The target is a PEP-CTERM protein-sorting domain-containing protein from Duganella. Its binding site is a face of strands bordered by loops and helices, and the binder is a 77-residue minibinder.

The target's sequence: MKLKFIALAAMLAGSIATGAHAGTINGVTTPDIELKQNSSNPNYWTASFGNVPVNGAEGNFSDVFTFTPVLTSPSMASGAFVNFKLFGFGDLNSVTATLNGKSFTASASQPYLFTLDPVMLGAGPLTLTISGIVSSAGGSYGGNLNVLAVPEPETYGMMLGGLGLLGFMARRRKKN

The starting design: GITKVFTFVMRYNGERKILVLTVKDDEVIDDSFIPLKDVSESYYDKEENRFYAIIEDEDGNIKNYSVSADGKDVRIE

The two are predicted to dock like this:
């Protein structure tokens, strides 16, 4: 059984974004995803991403997500996404993903979960590529990324503090 | 029984959506999207194996969304 929304996505030929930097989702040029600045920490940015890869027959997919604004300084980035492989229905196989060339890894205990441990990225555009093979029944994935901007003069100190801050901020919000 | 499985927030056809699968007896019998106007402050908590986001529904209401990585435990507040 195919998902109703997977079959409909094939009808979106011809959508064109005019930006200098554009993603490609299901073979269609798509606008940048806005990074959302955290209300309590202006150096902390987040975005969510995902897709239902369209394939009326089994085949490769390669989705490219682009983000705005571009990174203005070296930044620590992390992320996670899930390949929603449910009950033998709608599989994405051979899934790989990179953020500015840094690879996500599959969790050994939960192969449907992909994570990118904190990694330093240079200033410039932020690009996420997710590729794989979609079955004729379809499939889906979804997740988020986090970016902590690190001011140039204190890069080493901020890198250590940034890793602690990301973990500390997440824990404090749940405890409070 | 009937179980619903929720995805984390995705961008699909230029729109932010949550995919919901309806499962009966280990078989997916239906699918739907929950449309969203916006999503902010998202993150993944490795200790809980859980995704979090602040979402804005179609009516403009701001809510806290979270879902376990397997999609079976959802909270919208």
């Amino acid at each position: 059984m195919k998902l109703k929304f997977i079959a409909l996505a094939a009808m979106l030929a011809g959508s064109i974004a005019t930006g200098a930097h554009a993603g490609t989702i299901n073979g269609v040029t798509t606008p940048d995803i806005e990074l959302k600045q955290n209300s309590s920490n202006p150096n902390y940015w987040t975005a969510s991403f995902g897709n239902v890869p369209v394939n009326g027959a089994e085949g490769n997919f390669s989705d490219v997500f682009t983000f705005t604004p571009v990174l203005t300084s070296p930044s620590m980035a992390s992320g996670a996404f899930v390949n929603f492989k449910l009950f033998g229905f709608g599989d994405l196989n051979s899934v790989t993903a990179t953020l500015n060339g840094k690879s996500f890894t599959a969790s050994a205990s939960q192969p449907y979960l992909f994570t990118l441990d904190p990694v330093m990225l240079g200033a410039g555009p932020l690009t996420l590529t997710i590729s794989g093979i979609v079955s004729s029944a379809g499939g889906s994935y979804g997740g988020n990324l986090n970016v902590l901007a690190v001011p140039e003069p204190e890069t080493y100190g901020m890198m250590l503090g940034g890793l602690g801050l990301l973990g500390f901020m997440a824990r404090r919000r749940k405890k409070n | 029984g009937i179980t619903k499985v929720f995805t984390f927030v995705m961008r699909y056809n230029g729109e932010r959506k949550i995919l919901v699968l309806t499962v009966k007896d280990d078989e997916v019998i239906d699918d739907s999207f929950i449309p969203l106007k916006d999503v902010s402050e998202s993150y993944y908590d490795k200790e809980e194996n859980r995704f979090y986001a602040i979402i804005e529904d179609e009516d403009g209401n701001i809510k806290n969304y979270s879902v376990s990585a397997d999609g079976k435990d959802v909270r919208i507040e």

Every structure and outcome here is computed, and none has been confirmed by experiment.

In the starting design, binder Y44 and F51 rest on a largely nonpolar patch that includes target A80, V82 and L113. Binder T7, L21 and V28 meet target F84, L86 and F89 respectively, while binder D38 forms a salt bridge with target K36. Each candidate is built on and compared with the current lead, the best design so far, beginning with this one.

How would you characterise the effect of F to P at position 8? Strongly unfavourable: predicted binding suffers badly. Binder F8 sits in a loop, lying against target G143 and N144, and with proline the binder cannot be placed reliably. Glycine leaves a flat patch of backbone for a ring to cover, and this arrangement may depend on that cover.

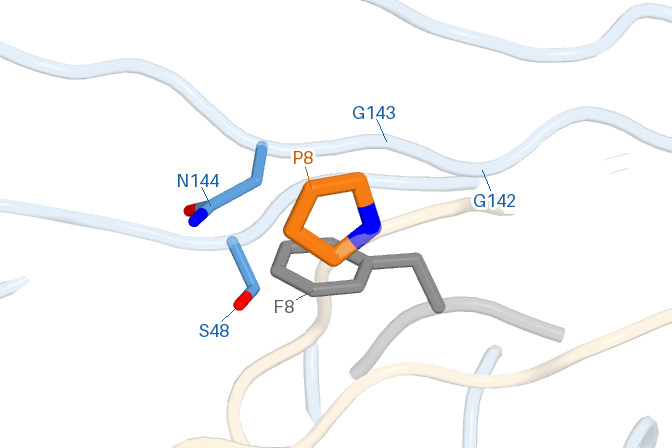
F to P at position 8 near target G143 and N144, with the old side chain gray, the new one orange and target residues blue. Throughout, dashed lines are the polar contacts of just the one model drawn; the text counts only contacts that most of the models share.

Does F to D at position 8, with F to Y at position 33, leave binding unchanged? No, predicted binding goes far down. Binder F8 covers target G143 and N144, while binder F33, on strand 4, leans on target V52. Both mutations add polarity at packing contacts, which may be why no dependable complex emerges.

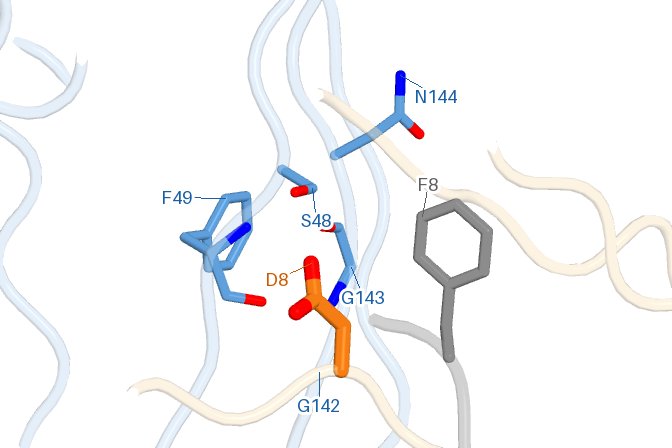
F to D at position 8, overlaid on the earlier pose, near target G142, G143 and N144.

Does T to M at position 7, with N to Y at position 13, make a better or a worse binder? A far worse one, as modelled. Both are binder loop positions: T7 rests against target F84, and N13 only grazes target L12. With the larger residues the placement becomes uncertain. Crowding is possible, but neither mutation can be singled out.

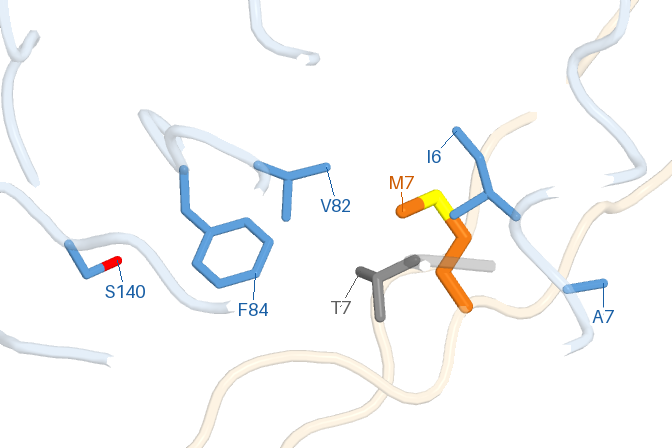
T to M at position 7, near target V82, F84 and S140.

Would F to V at position 33 hurt the binder's grip? Yes, it is predicted to weaken it greatly. Binder F33 reaches from strand 4 to target V52, and the valine candidate has no trustworthy pose. Valine is still hydrophobic but much shorter, so oiliness alone seems insufficient here.

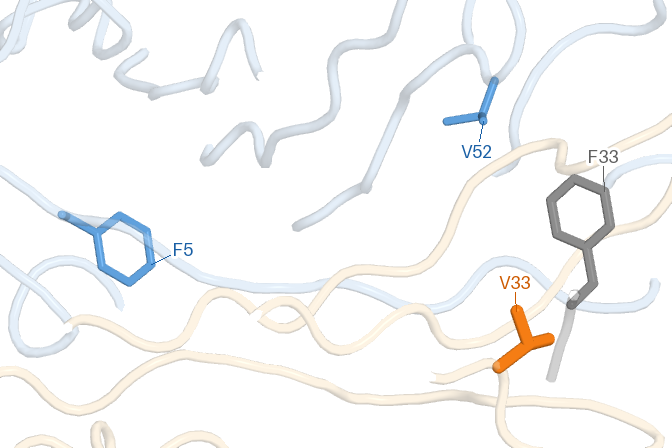
F to V at position 33, near target F5 and V52.

What is the effect of V to S at position 5, with Y to V at position 12? Very unfavourable: computed binding suffers. Binder V5, on strand 1, only brushes target F87, and binder Y12, on strand 2, skims target N26, N51 and V52. Such light contacts do not explain why the docking becomes unreliable.

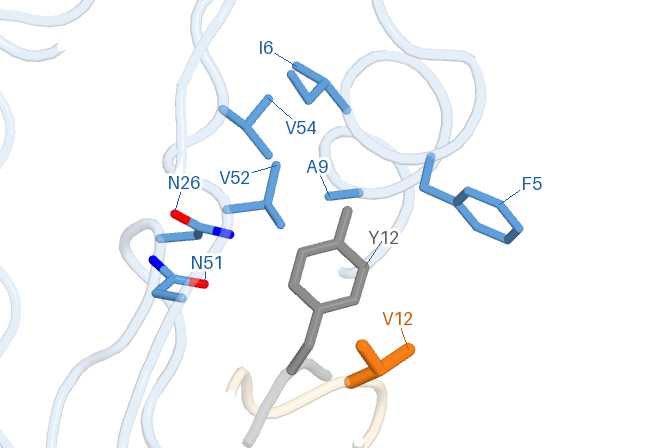
Y to V at position 12, overlaid on the earlier pose, near target N26, N51 and V52.

Does S to R at position 42 leave binding unchanged? No, expected binding drops sharply. Binder S42, on strand 5, makes a backbone hydrogen bond with target T46, and with arginine no clear pose remains. A bond involving backbone needs the chains close together, which may leave little room for so long a side chain.

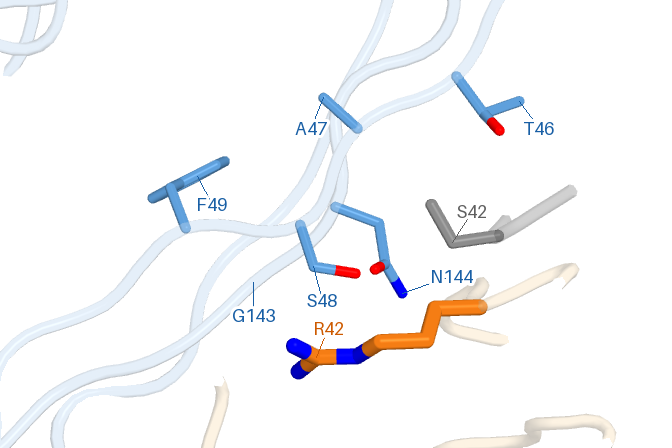
S to R at position 42, near target T46, S48 and N144.

Could you judge whether Y to R at position 12, with F to K at position 33, gives a better or a worse binder? A far worse binder, by prediction. Binder Y12 lightly touches target V52 and binder F33 presses on it; after the mutations, the binder's position is unresolved. Two positive charges plausibly suit that nonpolar residue poorly, though their effects cannot be separated.

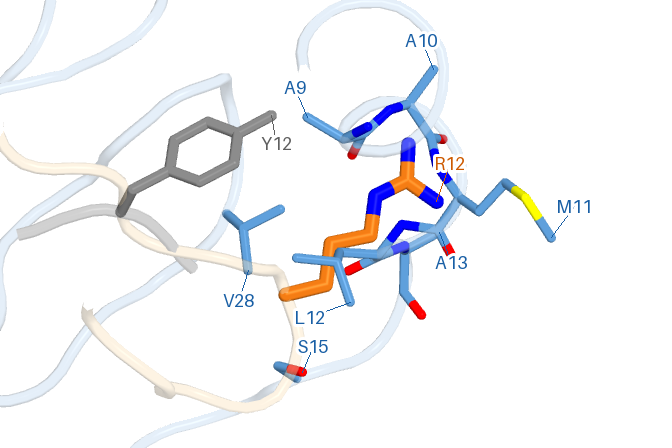
Y to R at position 12, overlaid on the earlier pose, near target A9, L12 and V28.

Would F to Y at position 33, on its own, hurt the grip? Yes, modelled binding weakens, though less severely than with valine. Tyrosine keeps the ring that meets target V52, yet the pose is uncertain, perhaps because its hydroxyl is costly to bury. Since the candidate that also carries D8 fares far worse, that aspartate probably adds harm of its own.

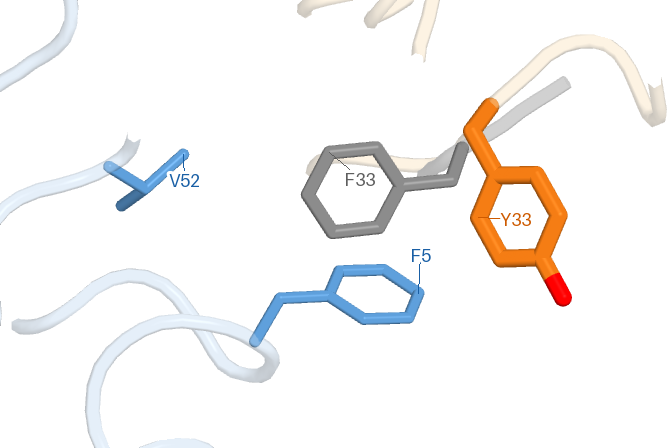
F to Y at position 33, overlaid on the earlier pose, near target F5 and V52.

How would you describe the effect of V to W at position 5, with S to K at position 42? Unfavourable: predicted binding suffers heavily. Binder V5 just reaches target F87, binder S42 bonds with target T46, and the candidate cannot be docked with confidence. Lysine echoes the long, charged arginine tried at 42, but the bulky tryptophan may contribute too.

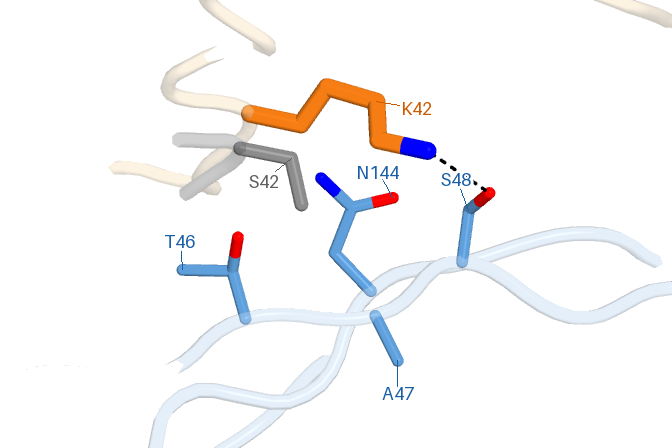
S to K at position 42, near target T46, S48 and N144.

Is binding unchanged by E to T at position 41? No, computed binding falls steeply. Binder E41, on strand 5, hydrogen bonds to target S39, and threonine leaves no reliable arrangement. Being shorter and uncharged, it probably cannot stand in for the carboxylate at this polar edge.

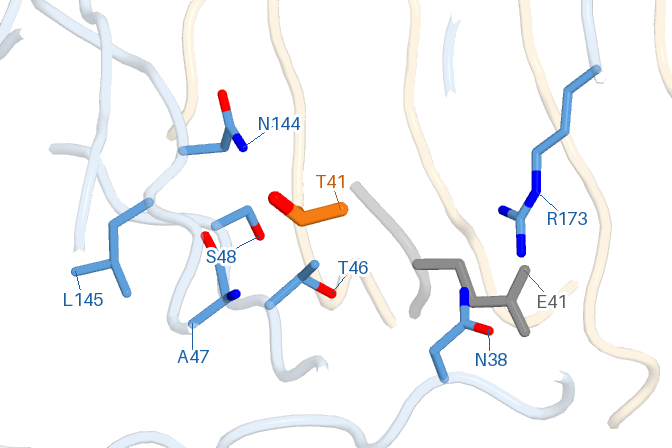
E to T at position 41, overlaid on the earlier pose, near target N38, T46 and R173.

Is the binder better or worse with D to Y at position 31 and E to D at position 41? Far worse, the prediction says, and its placement is doubtful. Binder D31, on strand 4, has a backbone hydrogen bond with target K4, while binder E41 reaches target S39. Aspartate keeps the charge at 41 with less length, so reach may matter, although the tyrosine could equally be responsible.

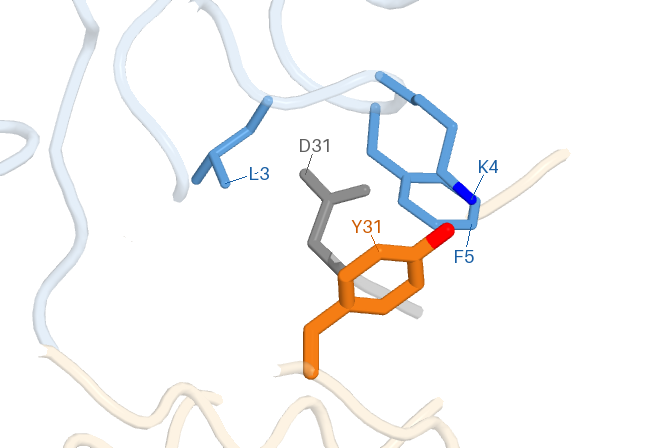
D to Y at position 31, overlaid on the earlier pose, near target L3, K4 and F5.

Would T to W at position 7, with F to N at position 51, loosen the binder's hold? Yes, greatly, in the model, and no credible pose remains. Binder T7 adjoins target F84, and binder F51, on strand 6, covers target A80, V82 and G143. A polar amide likely suits that patch poorly, while tryptophan may crowd the loop.

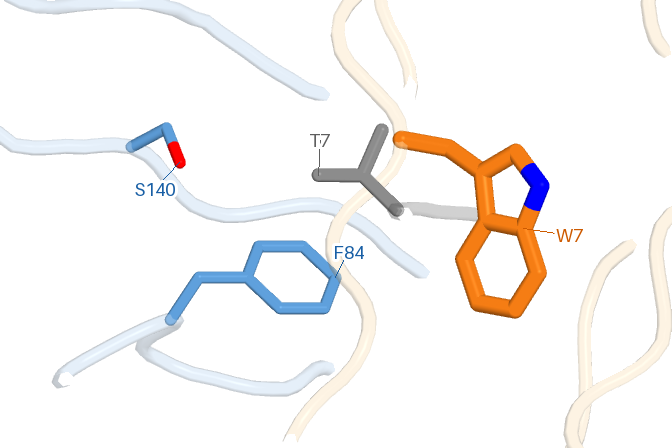
T to W at position 7, overlaid on the earlier pose, near target F84 and S140.

What does D to Y at position 31, with S to L at position 42, do to binding? Predicted binding suffers greatly. The original residues make backbone hydrogen bonds with target K4 and T46 respectively, and the new contacts cannot be assigned. Leucine is uncharged, so size may be the common problem at 42, though the accompanying tyrosine clouds that reading.

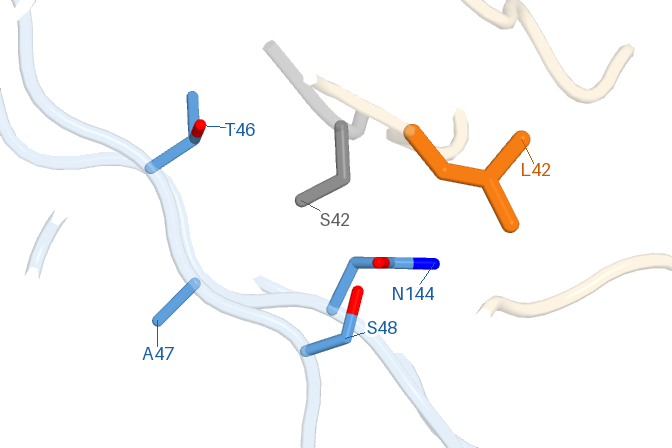
S to L at position 42, near target T46, S48 and N144.

Does A to V at position 69 leave binding unchanged? No, predicted binding goes far up. In its binder loop, A69 only grazes target V82, F84 and Y112, whereas V69 settles against target L113. The two extra methyl groups plausibly fill space beside this hydrophobic patch.

The whole pose also shifts. Binder L19 gains target F84, binder L21 gains target F87 and binder Y43 gains target M169, while binder M10 leaves target G50 and binder N49 loses its hydrogen bond to target Q110. The benefit may therefore come partly from better seating elsewhere. This candidate becomes the current lead, and V69 is carried forward.

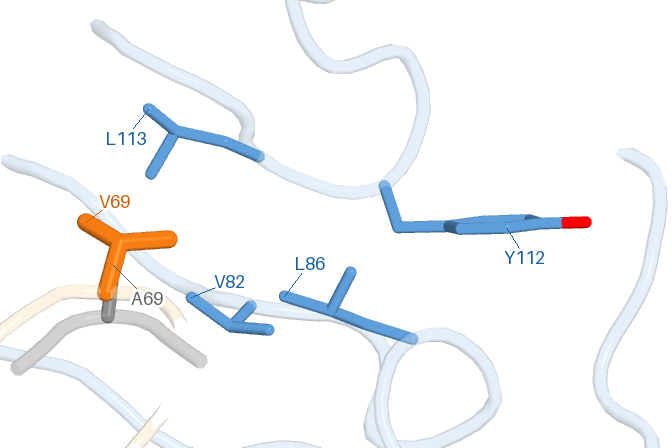
A to V at position 69, near target V82, Y112 and L113.

Does Y to L at position 12, with D to Y at position 31, yield a better or a worse binder? A far worse one, as computed. Binder Y12 now lies against target I25, and leucine meets target N51 and V52 instead. Binder D31 now touches target F89, but tyrosine finds no lasting partner. Either change may outweigh the contact that binder F8 regains with target G143.

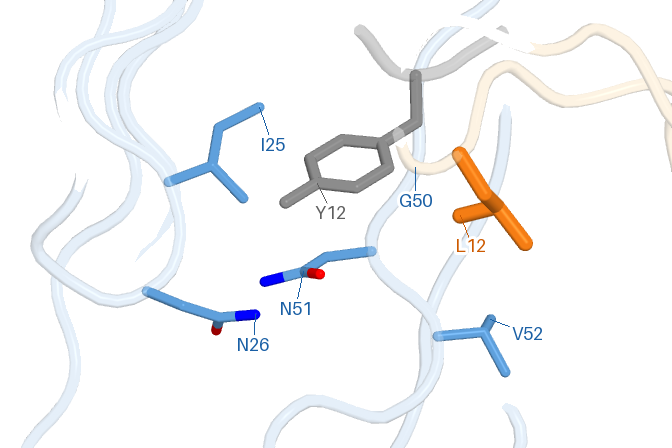
Y to L at position 12, near target I25, N51 and V52.

Would F to P at position 8, with R to Y at position 16, hurt the grip? No, it is predicted to improve it. Binder F8 rests on target V82 in the current lead, while P8 merely skims target V82, F84, G142 and G143. On strand 3, binder R16 has no consistent partner, and Y16 brushes target K36 and S48.

The firmer gains lie elsewhere: binder R11 pairs backbone to backbone with target G50, binder Y12 meets target N51, and binder S42 makes its backbone hydrogen bond with target T46, although binder Y43 leaves target M169. Proline alone is very damaging in the starting design, so the shifted pose or the accompanying tyrosine presumably changes its cost. Neither mutation earns sole credit, and both pass into the current lead.

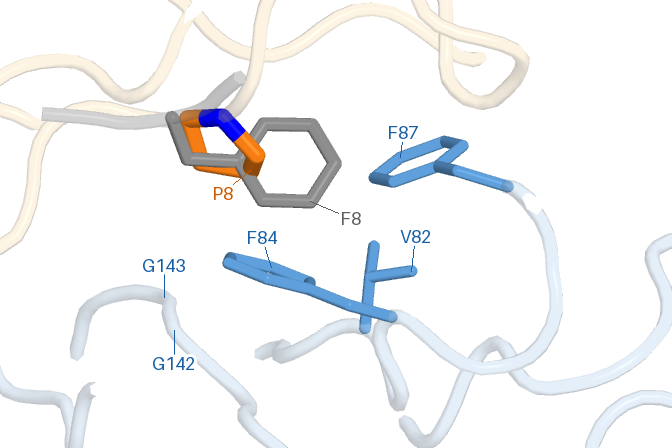
F to P at position 8, near target V82, F84, G142 and G143.

How would you characterise L to I at position 19? Neutral: predicted binding is essentially unaltered. Binder L19, on strand 3, touches target F84 and F89. Isoleucine keeps only F84, and binder F33 also loses target V52. The remaining hydrophobic packing appears sufficient, and the current lead keeps leucine.

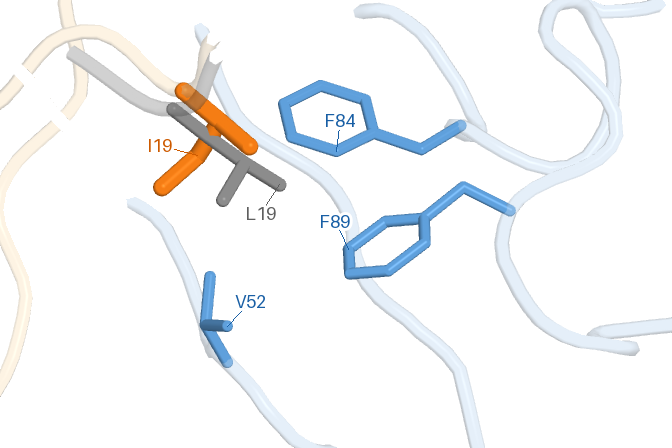
L to I at position 19, near target V52, F84 and F89.

Does V to I at position 69 leave binding unchanged? Yes, it is about the same in the prediction. Both side chains sit against target L113, and binder R11 picks up target I33 without evident benefit. Valine seems already large enough to make the contact that alanine misses, and it stays.

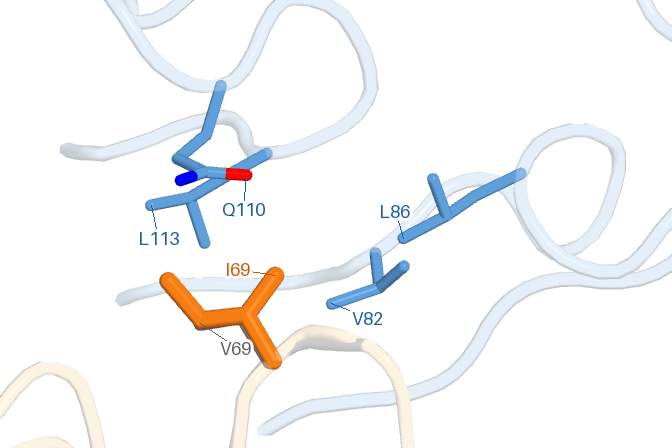
V to I at position 69, near target V82, L86 and L113.

The best design overall carries A to V at position 69, F to P at position 8 and R to Y at position 16. It is predicted to bind far better than the start, with a confidently modelled interface.

Its sequence: GITKVFTPVMRYNGEYKILVLTVKDDEVIDDSFIPLKDVSESYYDKEENRFYAIIEDEDGNIKNYSVSVDGKDVRIE

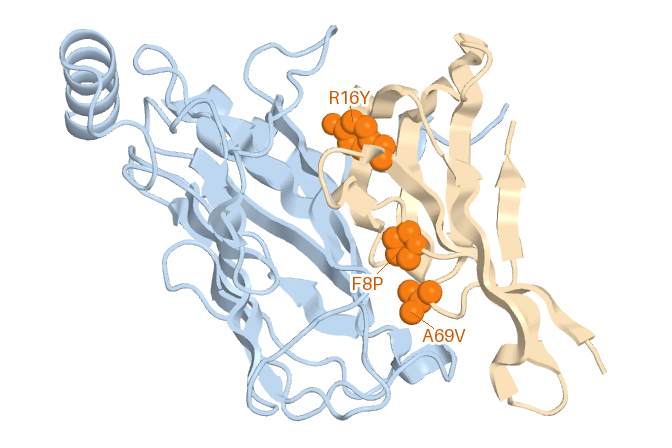
The whole final complex, with the target pale blue, the binder pale orange and the side chains that differ from the start as orange spheres.

So what does this target want from a binder? The predictions favour hydrophobic cover in two areas. Binder Y44, F51 and V69 gather around target L113, with the two rings extending to target A80, and valine or isoleucine suits position 69. Binder V5, T7, M10, L19 and L21 spread across target F84, F87 and F89, with leucine or isoleucine serving at 19. Nearby, binder Y12 and F33 lie against target V52.

The favoured design surrounds this packing with polar contacts. Binder R11 bonds to the backbone of target G50, and the small binder S42 bonds with target T46, S48 and N146. Binder D38, E41, E47 and E48 form salt bridges with target K36, R173, R171 and K174 respectively, and binder K46 pairs with target D117, although most of these pairs are untested by mutation.

In the starting design, the predictions disfavour valine or tyrosine at binder position 33, threonine at 41 and arginine at 42. Paired mutations also cast doubt on other large residues at 42, a polar residue at 51, tyrosine at 31 and loss of the ring at 12. Position 8 depends on its setting: proline is disfavoured alone, yet belongs to the best predicted design alongside V69 and Y16.